Biochemist: Which surface of this TNase-like domain-containing protein does our 70-residue minibinder cover?

The target is: MLLAEKAEARDVLPGPIRAEVLQVIDGDTLDVRAQIWLGQYIQTRVRLSQIDTPELRGRCAAEMDRAQQAKNALTDIVKSRKIWLKNIHYGKYAGRVLAQLETDQGVDPVAFLIEKGLARPYDGKKRRSWCP

The starting binder is: SEQLMSPEDQKLFEEMKKKFKEWLKKNGLDGVKDGEKLYKLFKQFLKEKGITLDEAIMIAFLLIIDQIVQ

Structural biologist: A largely hydrophobic stretch of strands and loops, including target Leu13, Ile36, Trp37, Ile42, Ile88 and Tyr90. The binder's third helix supplies most contacts. All structures and outcomes here are computed predictions, untested by experiment.

Biochemist: Binder Gln3, in the N-terminal loop, grazes target Ile36, and third-helix Asp66 grazes target Tyr90. Should I expect p.Gln3Trp/p.Asp66Trp to boost binding?

Structural biologist: No, expect a steep decline, with no reliable placement. Either bulky ring might crowd the interface.

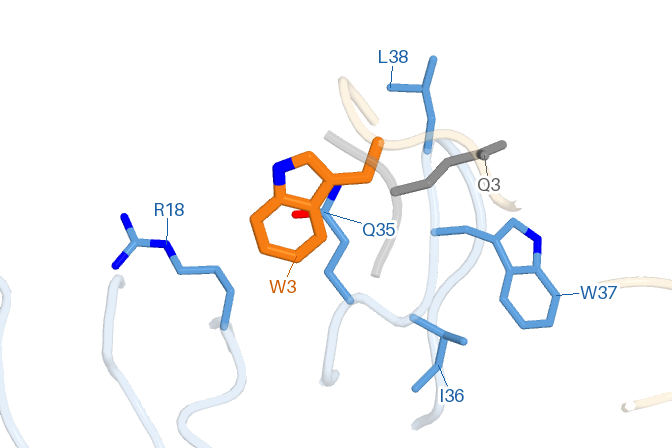
Binder p.Gln3Trp near target Gln35 and Trp37, with the old side chain gray, the new orange and target residues blue. These views use one predicted model apiece and draw its polar contacts as dashes; the text goes by what most predictions agree on, which may be fewer bonds.

Biochemist: Binder Leu4, in that loop, rests against target Gln35. Does binding rise after p.Leu4Gln?

Structural biologist: No, predicted binding stays about flat, so we keep leucine. Glutamine only brushes target Leu38, suggesting the original contact contributes little.

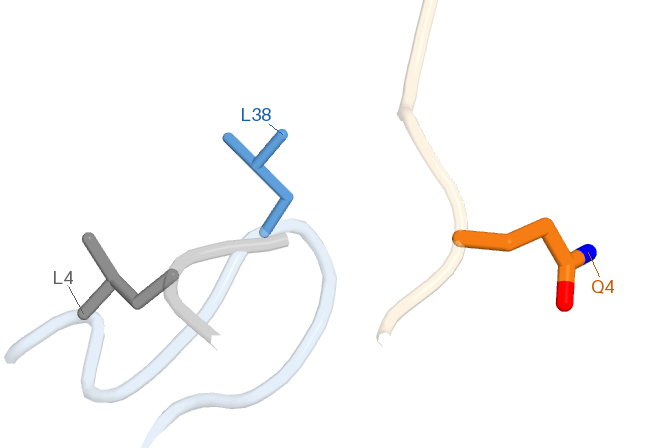
Binder p.Leu4Gln beside target Leu38.

Biochemist: Third-helix Leu62 nestles among target Leu13, Ile88, His89, Tyr90 and Val97. Does p.Leu62Gly cost us anything?

Structural biologist: Yes, much predicted binding is lost, and no convincing complex emerges. Glycine probably empties a hydrophobic pocket and loosens the helix.

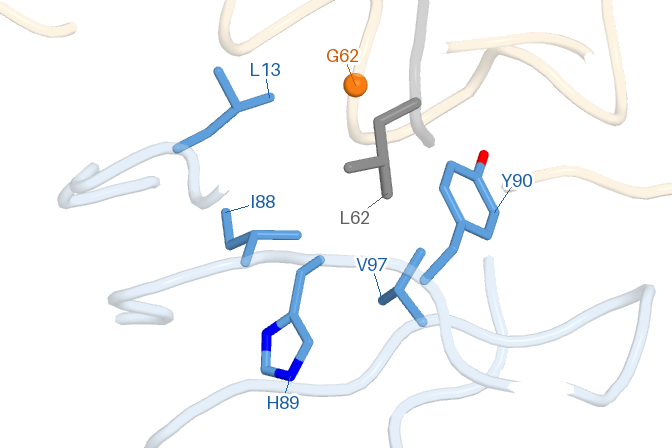
Binder p.Leu62Gly among target Leu13, Ile88 and Val97.

Biochemist: Second-helix Tyr39 touches target Tyr90, and third-helix Leu63 meets target Ile36, Ile42 and Val97. Should p.Tyr39Phe/p.Leu63Glu boost binding?

Structural biologist: No, expect a large decline and uncertain docking. Burying glutamate's charge is a plausible cause, though the lost hydroxyl could contribute.

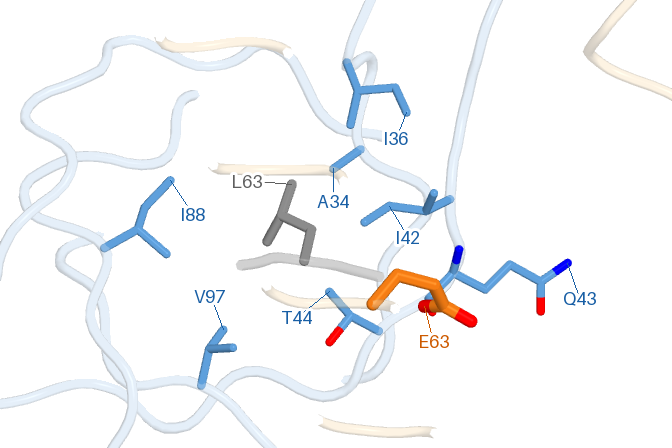
Binder p.Leu63Glu near target Ile36, Ile42 and Val97.

Biochemist: Third-helix Ala60 sits against target Ile36. Tell me whether binding rises after p.Ala60Asp.

Structural biologist: No, it falls sharply in the prediction, leaving no dependable pose. Aspartate likely puts charge into a tight, nonpolar space.

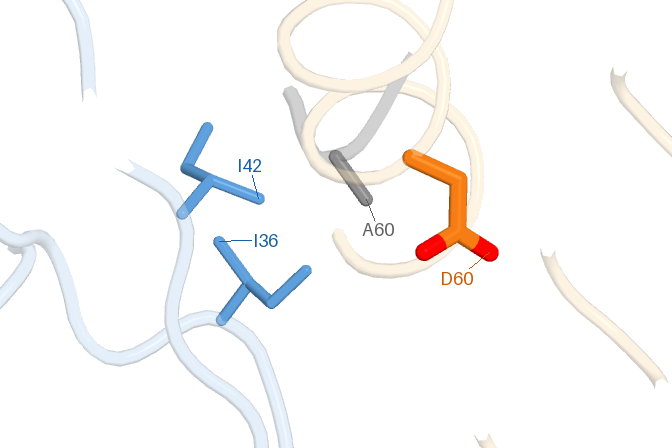
Binder p.Ala60Asp near target Ile36 and Ile42.

Biochemist: First-helix Gln10 lies on target Trp37. Is there a cost to p.Gln10Phe?

Structural biologist: No, it gains predicted binding and becomes the current lead. Phenylalanine keeps that contact, probably matching the indole better with its nonpolar face. Binder Phe13 leaves Trp37, while binder Glu2 reaches target Trp84, and binder Gln3 meets target Gly15 and forms a backbone hydrogen bond with target Pro16.

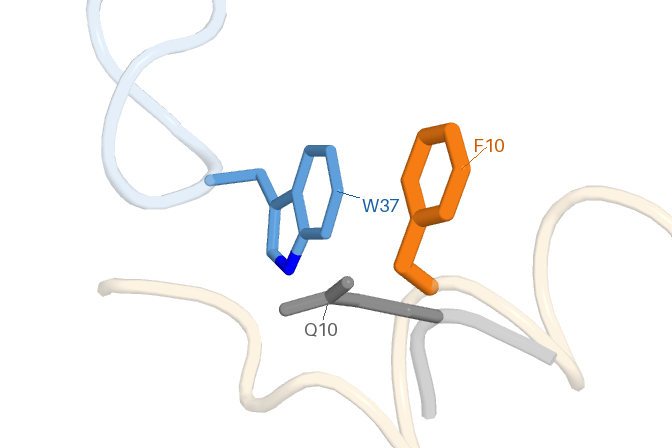
Binder p.Gln10Phe beside target Trp37.

Biochemist: In the binder's loop, Glu2 touches target Trp84, while Met5 contacts target Ile36 and Trp37, pairing backbones with Ile36. Should I expect a boost from p.Glu2Tyr/p.Met5Phe?

Structural biologist: No, expect a decline. Tyr2 finds no stable partner, and Phe5 keeps the packing without the hydrogen bond. Binder Gln3 loses its new contacts, suggesting a loop shift that outweighs gains elsewhere.

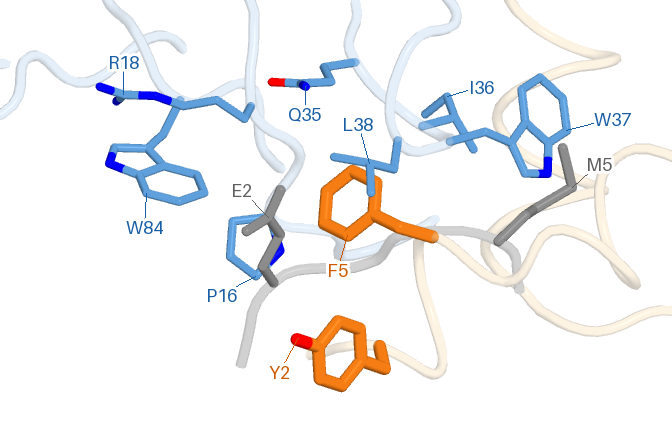
Binder p.Glu2Tyr/p.Met5Phe near target Ile36, Trp37 and Trp84.

Biochemist: Binder Tyr39 now just skims target Leu13 and Tyr90. Does binding rise with p.Tyr39Val?

Structural biologist: No, modelled binding falls steeply, without a trustworthy pose. Such light contacts don't explain that; perhaps the ring supports the binder's fold.

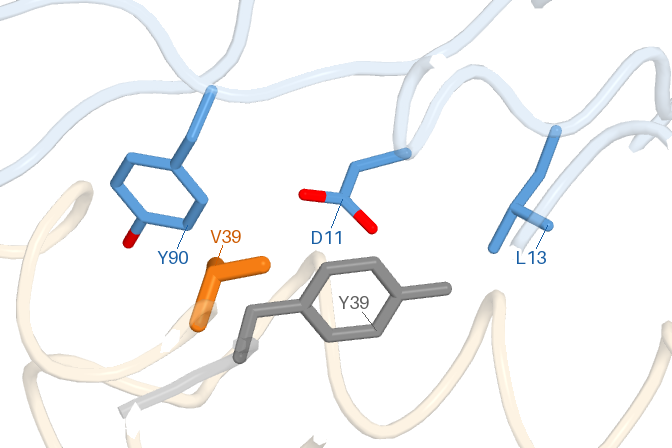
Binder p.Tyr39Val near target Leu13 and Tyr90.

Biochemist: Does p.Met5Phe alone, at the contact with target Ile36 and Trp37, cost us anything?

Structural biologist: Yes, predicted binding drops. Packing persists, but the backbone bond and binder Gln3's contacts disappear again. The rigid ring seems sufficient to displace the loop.

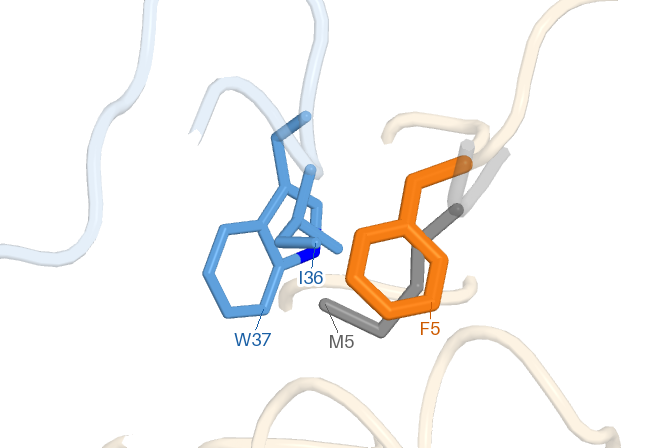
Binder p.Met5Phe beside target Ile36 and Trp37.

Biochemist: Third-helix Ile59 contacts target Leu13, Ile17, Ile36 and Ile88, beside binder Leu62's pocket. Should p.Ile59Thr/p.Leu62Asn improve binding?

Structural biologist: No, expect a severe decline, with the complex unresolved. Polar replacements probably suit this greasy patch poorly, though their effects aren't separable.

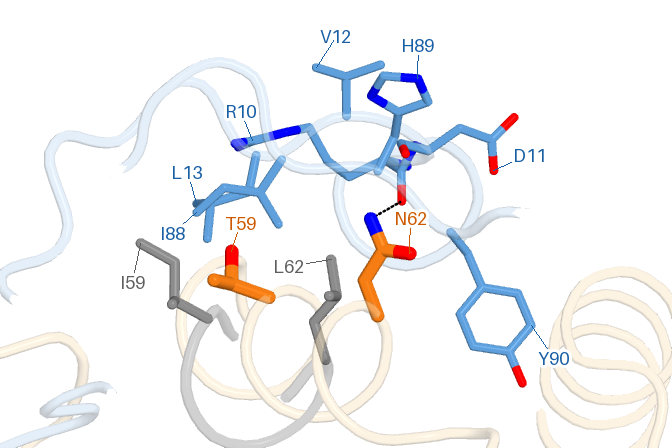
Binder p.Ile59Thr/p.Leu62Asn near target Leu13 and Ile88.

Biochemist: Binder Leu4 now touches target Gln35, Ile36 and Trp37, and binder Leu63 touches target Ile42 and Val97. Does binding rise after p.Leu4Ile/p.Leu63Tyr?

Structural biologist: No, it is predicted to plunge, with no credible placement. Tyrosine may be too large there, although isoleucine could also disturb the loop.

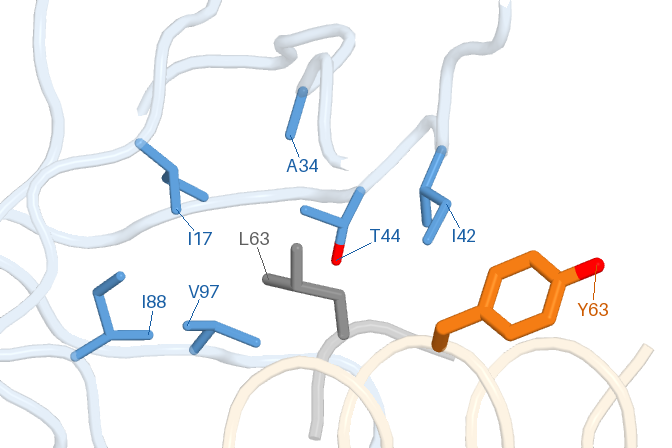
Binder p.Leu63Tyr near target Ile42 and Val97.

Biochemist: First-helix Pro7 brushes target Trp37, and binder Leu63 still meets target Ile42 and Val97. Does p.Pro7Trp/p.Leu63Thr cost us binding?

Structural biologist: Yes, the computed loss is large and the docking unclear. Threonine may underfill leucine's site, or tryptophan may disrupt the first helix's start.

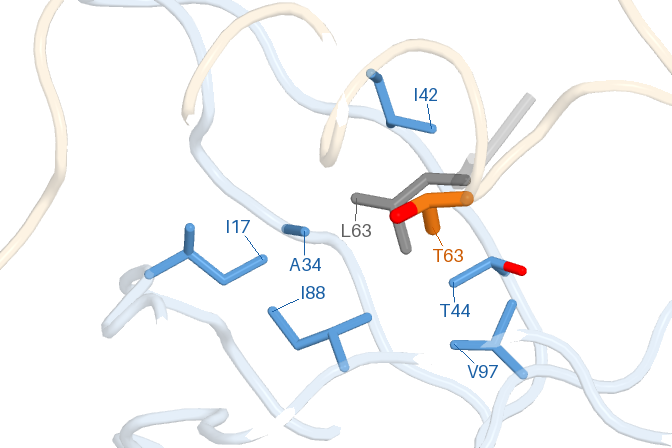
Binder p.Leu63Thr near target Ile42, Thr44 and Val97.

Biochemist: Binder Phe10 rests on target Trp37. Should I expect p.Phe10Leu to help?

Structural biologist: No, expect little change, so phenylalanine stays. Leucine makes the same contact, suggesting hydrophobicity matters more than aromaticity.

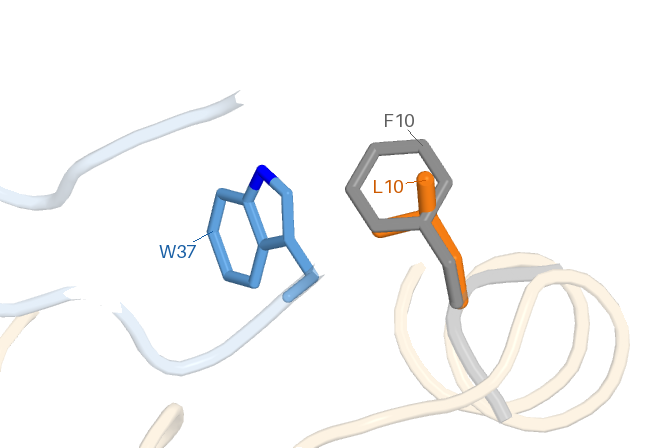
Binder p.Phe10Leu beside target Trp37.

Biochemist: Second-helix Glu36 lies against target Tyr90 and Lys92. Tell me whether binding rises after p.Glu36Tyr.

Structural biologist: Yes, predicted binding rises, making this the current lead. Tyrosine keeps both partners, probably offering more surface to the target's ring and lysine's hydrocarbon stem.

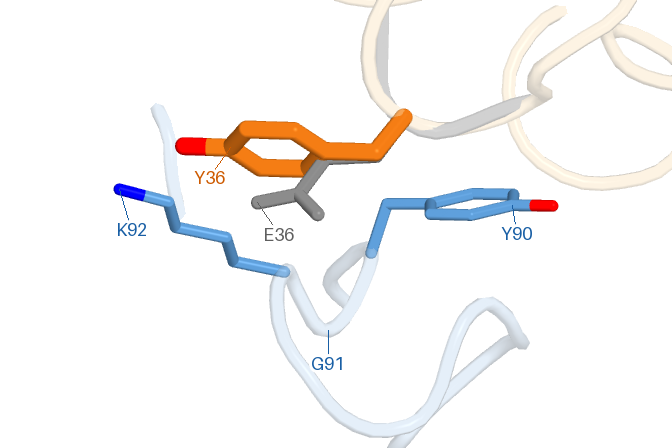
Binder p.Glu36Tyr beside target Tyr90 and Lys92.

Biochemist: Second-helix Lys43 forms a salt bridge with target Asp11, and binder Ile59 contacts target Leu13, Ile17 and Ile88. Does p.Lys43Tyr/p.Ile59Ala carry a cost?

Structural biologist: Yes, a heavy predicted loss, with no reliable arrangement. Removing the charge pair, shrinking the hydrophobic side chain, or both could be responsible.

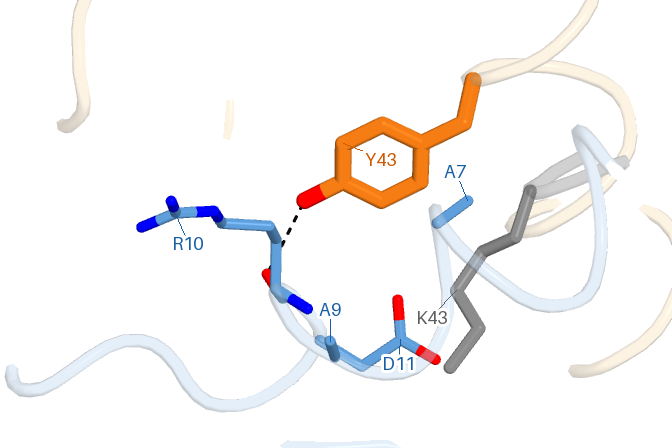
Binder p.Lys43Tyr near target Asp11.

Biochemist: First-helix Asp9 and third-helix Ile57 lack persistent target contacts. Should p.Asp9Glu/p.Ile57Val boost binding?

Structural biologist: Yes, a boost is predicted, and both join the current lead. Neither new residue steadily touches the target. Binder Gln3 gains target Gln35, Trp37 and Leu38, while binder Glu2 and Leu4 shed contacts. The effect looks indirect, and this trial can't credit either mutation alone.

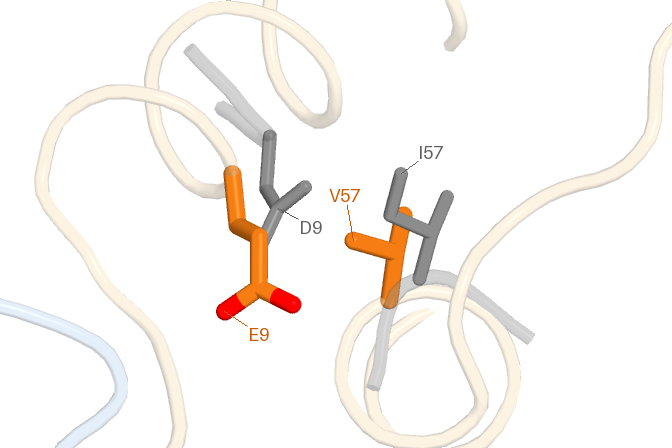
Binder p.Asp9Glu/p.Ile57Val, with no target residue close enough to show.

Biochemist: Third-helix Glu55 hydrogen-bonds to target Gly15's backbone. Does binding rise after p.Glu55Gly?

Structural biologist: No, modelled binding falls greatly, and the pose becomes uncertain. Glycine removes the bonding side chain and may destabilize the helix.

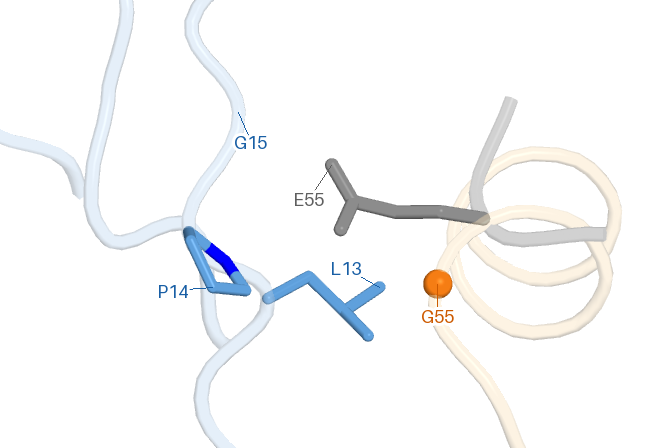
Binder p.Glu55Gly near target Leu13, Pro14 and Gly15.

Biochemist: Which design comes out best?

Structural biologist: The one carrying p.Asp9Glu/p.Gln10Phe/p.Glu36Tyr/p.Ile57Val, with a confidently modelled interface and far better predicted binding than the start.

Its sequence is: SEQLMSPEEFKLFEEMKKKFKEWLKKNGLDGVKDGYKLYKLFKQFLKEKGITLDEAVMIAFLLIIDQIVQ

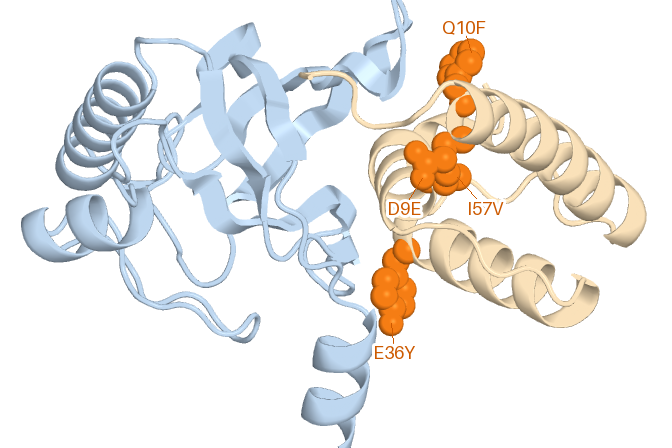
The final complex, with the target pale blue, the binder pale orange and changed side chains as orange spheres.

Biochemist: So what does this target want from a binder?

Structural biologist: The predictions favor an aliphatic core, with binder Ile59, Leu62 and Leu63 covering target Leu13, Ile17, Ile42, Ile88 and Val97, although only Leu62 is mutated alone. Around it, they favor phenylalanine or leucine at position 10 against target Trp37, and tyrosine at 36 against target Tyr90 and Lys92.

They also support keeping binder Met5 along target Ile36, Glu55 for its hydrogen bond, Tyr39 and, less certainly, Lys43 opposite target Asp11. They argue against phenylalanine at 5, aspartate at 60, glycine at 55 or 62, and probably any small, polar or oversized replacement in the core.